User: Which surface of bacterioferritin, the bacterial iron-storage protein, does this 85-residue minibinder cover?

Target: MSNENKKVVNLLNEIIEMEISGVVRYLHYALMIKGPNRIPIVKWFHEQANEGYQHASTIGEKITALGGHPSLKVSPVPETKTHKVLDILKESLDFEQKALAKYKEVLKHCADDVALEELIRSMIRLETEHIEEVVKMLDTNI

Starting binder: GMSLFEQYFQAGENFGDAFVEYQAFLRSYYEAKAAGELDDDDDEEDKAEIARLKAEAFRKFREHRAAIRALRESDEAEEFEEYTQ

A model of the two together, with the target as the first chain:
Amino acid sequence: MSNENKKVVNLLNEIIEMEISGVVRYLHYALMIKGPNRIPIVKWFHEQANEGYQHASTIGEKITALGGHPSLKVSPVPETKTHKVLDILKESLDFEQKALAKYKEVLKHCADDVALEELIRSMIRLETEHIEEVVKMLDTNI
Amino acid sequence: GMSLFEQYFQAGENFGDAFVEYQAFLRSYYEAKAAGELDDDDDEEDKAEIARLKAEAFRKFREHRAAIRALRESDEAEEFEEYTQ
Repeated sequence: MSNENKKVVNLLNEIIEMEISGVVRYLHYALMIKGPNRIPIVKWFHEQANEGYQHASTIGEKITALGGHPSLKVSPVPETKTHKVLDILKESLDFEQKALAKYKEVLKHCADDVALEELIRSMIRLETEHIEEVVKMLDTNI
Repeated sequence: GMSLFEQYFQAGENFGDAFVEYQAFLRSYYEAKAAGELDDDDDEEDKAEIARLKAEAFRKFREHRAAIRALRESDEAEEFEEYTQ
């Protein structure tokens, strides 16, 4: 495996580890939320967890296609110290911004791999949508 | 008819479902747009559907808020506050 492919595989593995930690994180948030808006926000967090699982699967397929080994590690999920929807949404925003930054880092290494570039650009767009959705929720004080 | 708690649960479910549907369509729209799969007519049609789904989600959000208010103004207010804690 080329040195460039080894770099890409390492970055994609960091992404898998982060996406899987996001599944754990969003399930936990759904269980931590209290207050009158719990029902609809729990549905949103379950949907985010499901999307995280699908992203990890898609990235994992690319890792194996490059001859890499998909990671079994999960990035740490810090304990949330709150049950308040707005505080949890702010934690979500911080996580989503870190995810976006990692995808952008991979994009810098997609030279001559059009399929990987298209995949990463689609993930960047989806992560941007997640950030915008959280911002909209924070603005409406859900 | 439905109790105030049943109305509250249903309104919360309805808003949650509508909000998820709106966001799923929005994601699909941006995926198609980035892939170059939308002509001008498709783009205008999808924008209209996005607006419809957003308006529907906001309508259900208002119904959810109204159900919360109804419980807080009822004989069941204390039970509701305990439930949400």

Model: It covers a mostly helical face, from a nonpolar patch at target Pro36, Ile39 and Pro40, past Trp44, to charged residues including Lys43, Glu47 and Glu51. The binder's first helix makes most of the contacts, helped by the other two. All structures and binding effects here are inferred by computation, not observed. Mutations always belong to the binder, and the residues they contact belong to the target.

User: How does a candidate with p.Phe9Val and p.Phe80Ile compare with the start?

Model: Phe9, in the first helix, rests on target Ile39, and Phe80, in the third, on Pro36. The pair is predicted to be severely damaging. Both replacements keep those partners, but binder His64 loses its hydrogen bond to Asn37. Smaller side chains may fill this patch less well. The start remains the incumbent, the best design so far and the base for each new candidate.

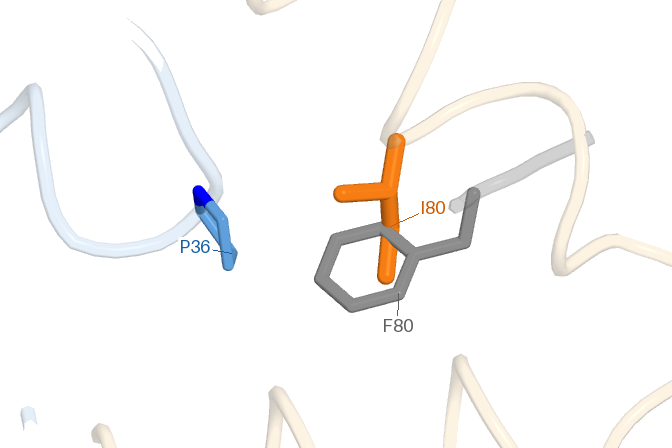
The p.Phe80Ile site by target Pro36, with the old binder overlaid on the new pose, the old side chain gray, the new orange and the target blue. Dashes in these pictures mark polar contacts in a single prediction; some don't hold up in repeat predictions, and the text doesn't count them.

User: What about p.Tyr8Val with p.Glu13Tyr?

Model: In the first helix, Tyr8 lies against target Pro36 and Ile39 and hydrogen-bonds to the Pro36 backbone, while Glu13 touches Ile39 and forms a salt bridge with Lys43. The mutations are expected to reduce affinity sharply. The binder cannot be placed reliably, perhaps because two polar anchors disappear together.

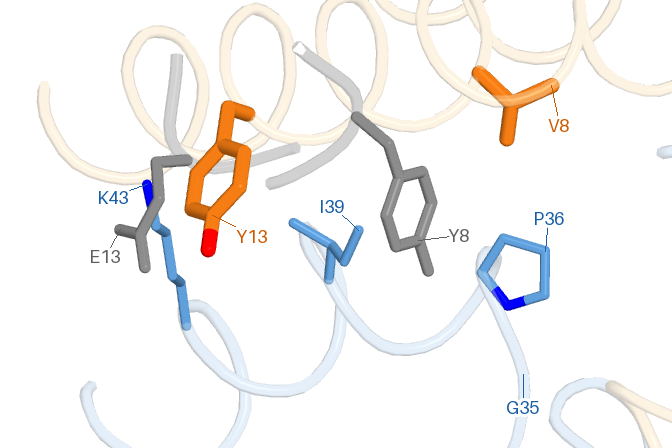
Mutations p.Tyr8Val and p.Glu13Tyr with target Pro36, Ile39 and Lys43.

User: And p.Val20Arg with p.Gln23Val?

Model: Midway along the first helix, Val20 touches target Glu47, while Gln23 hydrogen-bonds to Trp44 and meets Glu133. The modelled interface deteriorates badly. Arg20 pairs with Glu47 but sits near the positive Lys43, and Val23 contacts His130 with no side-chain hydrogen bond to offer. Either repulsion or lost polarity could be responsible.

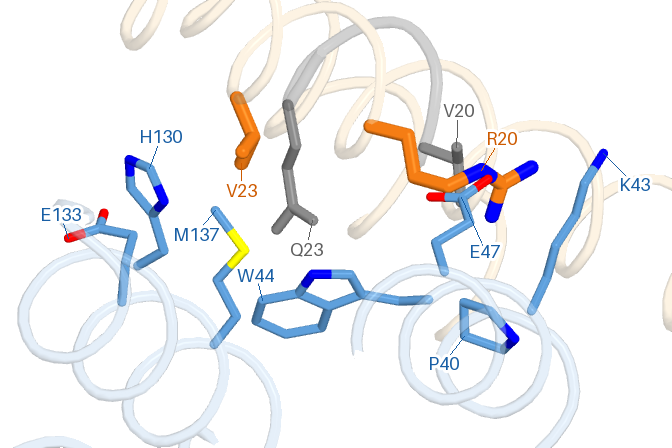
Mutations p.Val20Arg and p.Gln23Val among target Lys43, Trp44, Glu47 and His130.

User: What happens with p.Gln23Lys and p.Ala34Gln?

Model: Gln23 has its bond to target Trp44, and Ala34, late in the same helix, touches Arg125. This candidate is predicted to impair binding greatly. Lys23 switches to Gln48 and Glu51, Gln34 meets Glu118 and Leu119, and binder Phe19 leaves Met137. The new salt bridge to Glu51 apparently cannot offset the rearrangement.

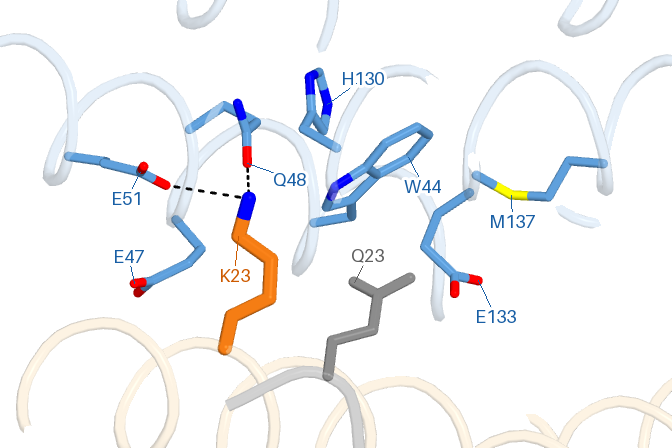
The p.Gln23Lys site with target Trp44, Gln48 and Glu51.

User: How do p.Tyr8Trp and p.Phe58Trp fare?

Model: Tyr8 holds target Pro36 and Ile39, whereas Phe58, in the second helix, has no consistent partner. The pair is predicted to be advantageous, and this candidate becomes the incumbent. Trp8 preserves the packing and backbone bond, and Trp58 reaches Glu133, Lys136 and Met137. Binder Gln23 gains a bond to Glu133, though His64 loses its bond to Asn37. The larger rings plausibly cover more surface, but neither can be credited alone.

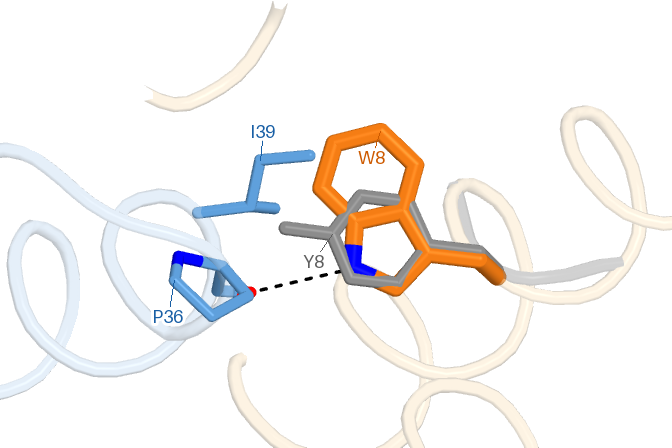
The p.Tyr8Trp site by target Pro36 and Ile39, with the old binder overlaid on the new pose.

User: What do p.Trp58Arg and p.Thr84Val do?

Model: Trp58 lies on target Glu133, Lys136 and Met137. Thr84, in the third helix, touches Gly35 and Pro36 and bonds to Gly35 backbone to backbone. The mutations are expected to reduce affinity. Val84 keeps those contacts, while Arg58 loses the ring's packing and approaches the like-charged Lys136. Binder Gln23 also loses its bond to Glu133, and these losses may matter in this particular background.

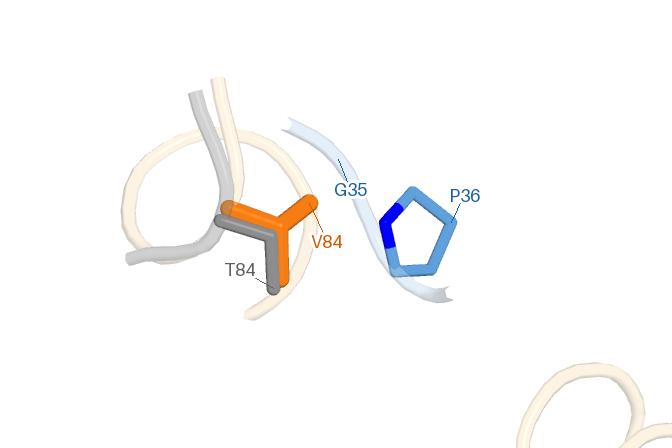
The p.Thr84Val site beside target Gly35 and Pro36.

User: And p.Trp8Val with p.Ala24Lys?

Model: Trp8 spans target Pro36 and Ile39, while Ala24, also in the first helix, only grazes Glu47. The modelled interface deteriorates. Lys24 rests against Glu47, but Val8 retains only Pro36 packing, and the bonds to the Pro36 and Gly35 backbones vanish. Valine probably lacks the reach and hydrogen-bond donor that suit position 8.

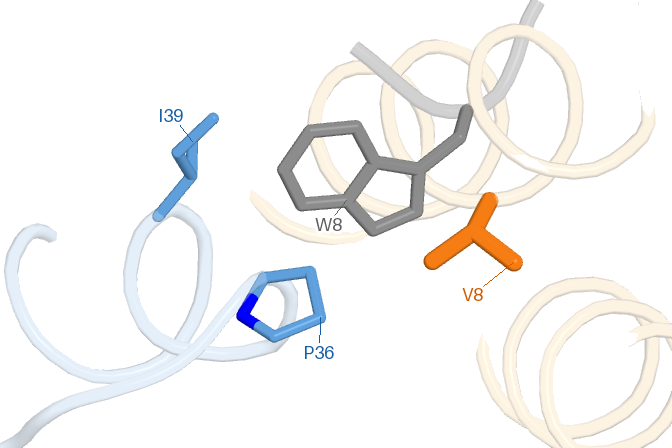
The p.Trp8Val site beside target Pro36 and Ile39.

User: What about p.Phe15Trp with p.Phe19Met?

Model: On the first helix, Phe15 contacts target Pro40, and Phe19 contacts Trp44 and Glu133. The mutations are expected to enhance affinity, and both are carried forward. Trp15 extends across Pro40, Ile41, Met137 and Ile142, while Met19 fits against Pro40 and Trp44. Binder Lys54 and Trp58 gain polar links to Glu133. A broad ring beside a flexible chain may fill this nonpolar area more fully.

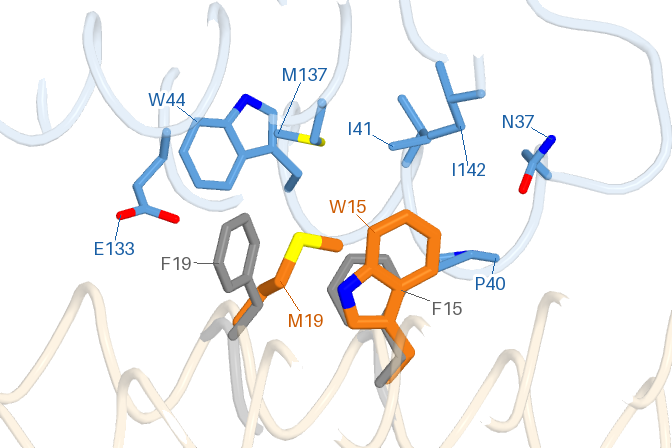
Mutations p.Phe15Trp and p.Phe19Met among target Pro40, Ile41, Trp44, Met137 and Ile142.

User: How about p.Gln23Asn and p.Ala24Arg?

Model: Gln23 now lies against target Trp44, Glu47 and His130, and Ala24 hardly reaches Glu47. The modelled interface improves, making this the incumbent. Asn23 keeps that packing and hydrogen-bonds to Glu47, Glu51 and His130, while Arg24 forms a salt bridge with Glu47. The shorter amide and added positive charge both seem suited to this acidic patch, though their effects are not separated.

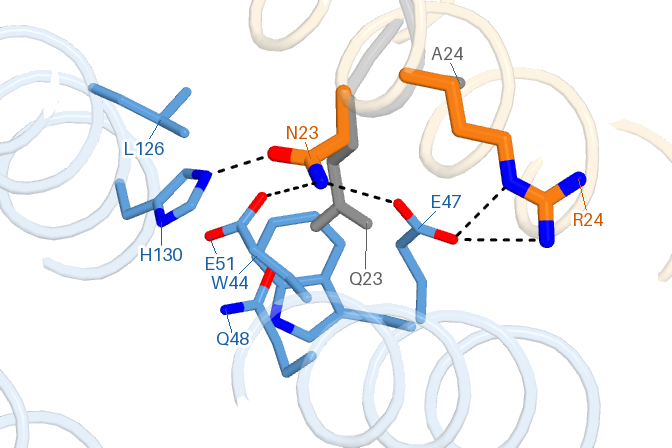
Mutations p.Gln23Asn and p.Ala24Arg with target Trp44, Glu47, Glu51 and His130.

User: What follows from p.Phe61Asn and p.Thr84Tyr?

Model: Phe61, in the second helix, covers target Thr140 and Ile142, and Thr84 sits at Gly35 and Pro36. The pair is predicted to be tolerated without clear gain, so the incumbent stays. Asn61 only brushes its partners, and Tyr84 keeps its packing but loses the backbone bond. These contacts may be dispensable, or offset by new packing elsewhere against target Glu133.

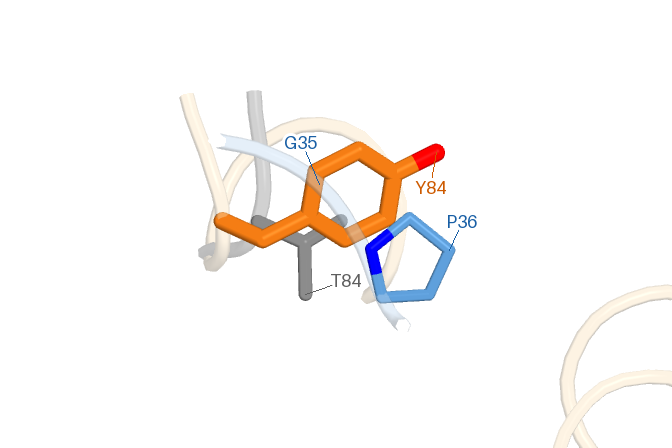
The p.Thr84Tyr site beside target Gly35 and Pro36.

User: And p.Gly12Met with p.Thr84Trp?

Model: Gly12, in the first helix, scarcely meets target Ile39 and Pro40, while Thr84 bonds to Gly35. This candidate is predicted to impair binding. Met12 contacts Asn37, Ile39 and Pro40, and Trp84 contacts Pro36, Asn37 and Asn141. However, binder Trp8 loses Ile39 and its bond to Pro36, and Trp15 loses Ile142. The added bulk may dislodge existing anchors.

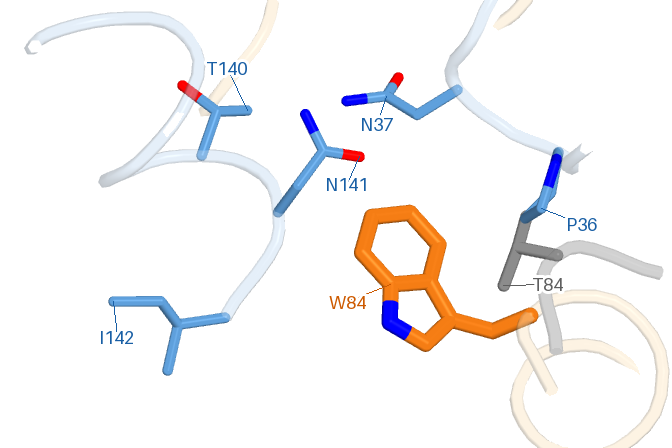
The p.Thr84Trp site by target Pro36, Asn37 and Asn141, with the old binder overlaid on the new pose.

User: What of p.Trp15Tyr with p.Arg65Gln?

Model: Trp15 spans target Pro40, Ile41, Met137 and Ile142, and Arg65, in the second helix, bonds to the Thr140 backbone. Predicted binding is about the same, and the incumbent stands. Tyr15 retains only Pro40, while Gln65 bonds to Asn37. The contacts do not explain why losing so much packing costs so little.

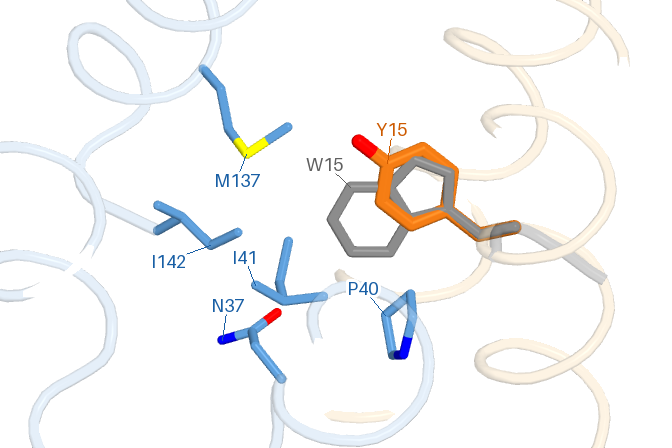
The p.Trp15Tyr site among target Pro40, Ile41, Met137 and Ile142.

User: How does p.Trp58Arg fare alongside p.Thr84Asn?

Model: Trp58 now bonds to target Glu133 and lies on Lys136 and Met137, with Thr84 still at Gly35 and Pro36. The mutations are predicted to be tolerated, but are not kept. Asn84 preserves its contacts, while Arg58 again sits near Lys136, and binder Trp8 and Trp15 shed some packing. The earlier setback with Arg58 may therefore depend on the background or the accompanying mutation.

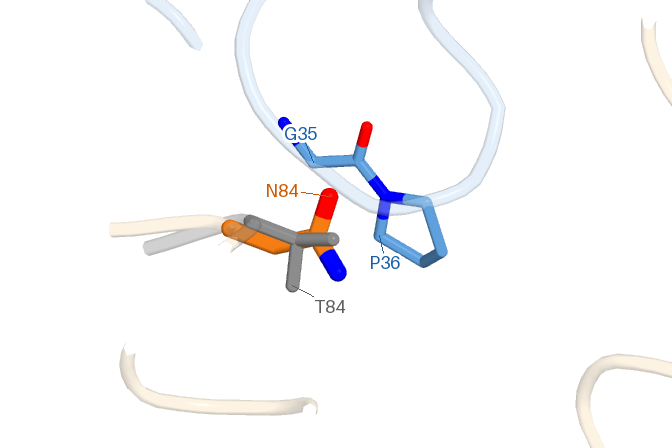
The p.Thr84Asn site beside target Gly35 and Pro36.

User: What about p.Arg24Asn with p.Gln85Lys?

Model: Arg24 pairs with target Glu47, and Gln85, at the binder's tail, skims Lys34. Affinity is expected to fall. Asn24 hardly reaches Glu47, and Lys85 remains marginal, so the lost salt bridge is the likelier cause.

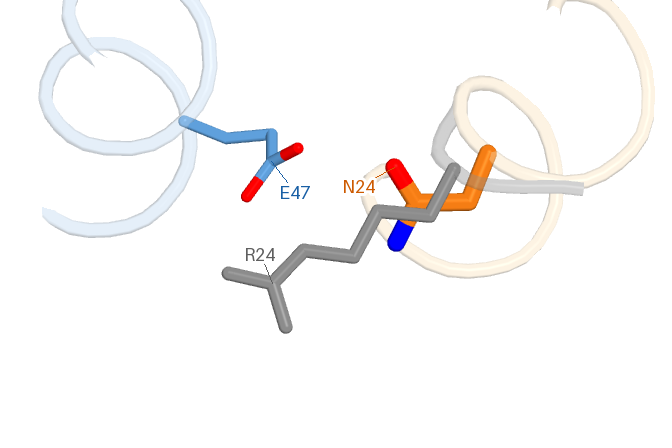
The p.Arg24Asn site beside target Glu47.

User: And p.Gly12Val with p.Asp17Glu?

Model: Gly12 lies just within reach of target Ile39 and Pro40, and Asp17, on the same helix, forms a salt bridge with Lys43. The pair is predicted to be highly damaging, and no dependable bound arrangement emerges. Since glutamate preserves the charge, crowding by Val12 is a plausible cause, although the longer Glu17 could contribute.

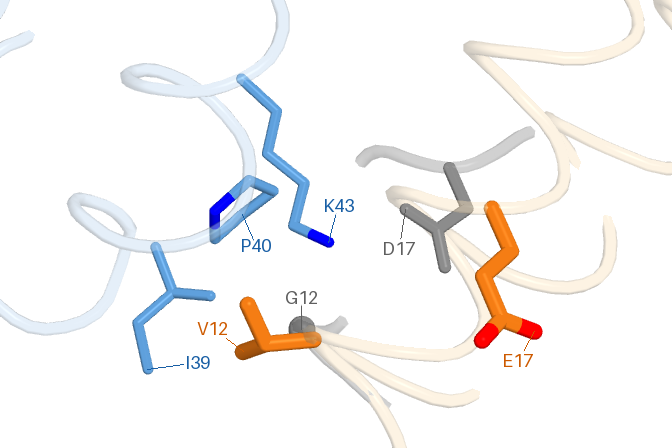
Mutations p.Gly12Val and p.Asp17Glu by target Ile39, Pro40 and Lys43, overlaid on the earlier design's pose.

User: What do p.Phe61His and p.Thr84Val do?

Model: Phe61 rests on target Thr140 and Ile142, and Thr84 on Gly35 and Pro36. The modelled interface is about as good as before, so the incumbent remains. His61 makes only glancing contact, while Val84 keeps the packing and the backbone bond, which needs no hydroxyl. Both positions again appear permissive.

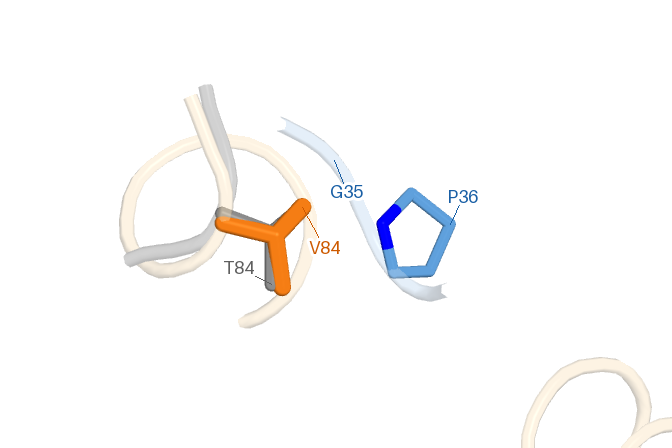
The p.Thr84Val site with target Gly35 and Pro36.

User: How about p.Arg24Glu with p.Ile68Trp?

Model: Arg24 has its salt bridge to target Glu47, and Ile68, in the second helix, touches Pro36. This candidate is expected to reduce affinity greatly, and its placement on the target is uncertain. Glu24 may repel Glu47, and Trp68 may crowd Pro36, but the effects cannot be separated.

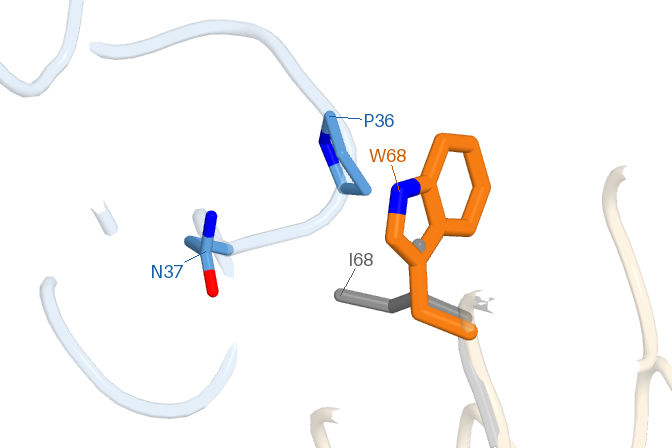
The p.Ile68Trp site by target Pro36 and Asn37, overlaid on the earlier design's pose.

User: Which design is best overall?

Model: The incumbent carrying p.Tyr8Trp, p.Phe15Trp, p.Phe19Met, p.Gln23Asn, p.Ala24Arg and p.Phe58Trp is predicted to improve binding greatly over the start, and its interface is modelled with confidence.

Final binder: GMSLFEQWFQAGENWGDAMVEYNRFLRSYYEAKAAGELDDDDDEEDKAEIARLKAEAWRKFREHRAAIRALRESDEAEEFEEYTQ

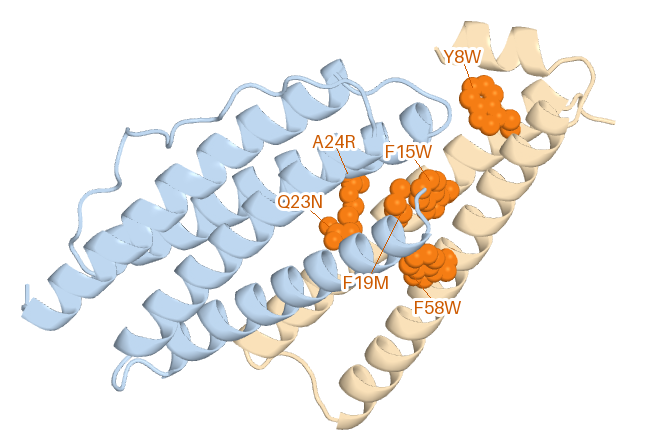
The whole final complex, with the target pale blue, the binder pale orange and side chains that differ from the start as orange spheres.

User: What does this target want from a binder?

Model: The predictions favor broad nonpolar cover around target Pro36, Ile39 and Pro40. That means an aromatic hydrogen-bond donor at binder position 8, phenylalanines at 9 and 80, and an aromatic ring at 15 beside a flexible Met19. Binder Trp58 extends the cover to target Met137, though its value seems to depend on context.

On the charged surface, they favor binder Glu13 and Asp17 facing target Lys43, a short amide at 23, and arginines at 24 and 27 facing the patch formed by target Glu47 and Glu51. Binder positions 61, 65 and 84 appear more forgiving.

They disfavor valine at 8, bulk at 12 or 68, arginine at 20, valine or lysine at 23, and loss of the positive charge at 24. Because the mutations come in pairs, each preference is an inference, but new contacts generally look most useful when the main anchors stay in place.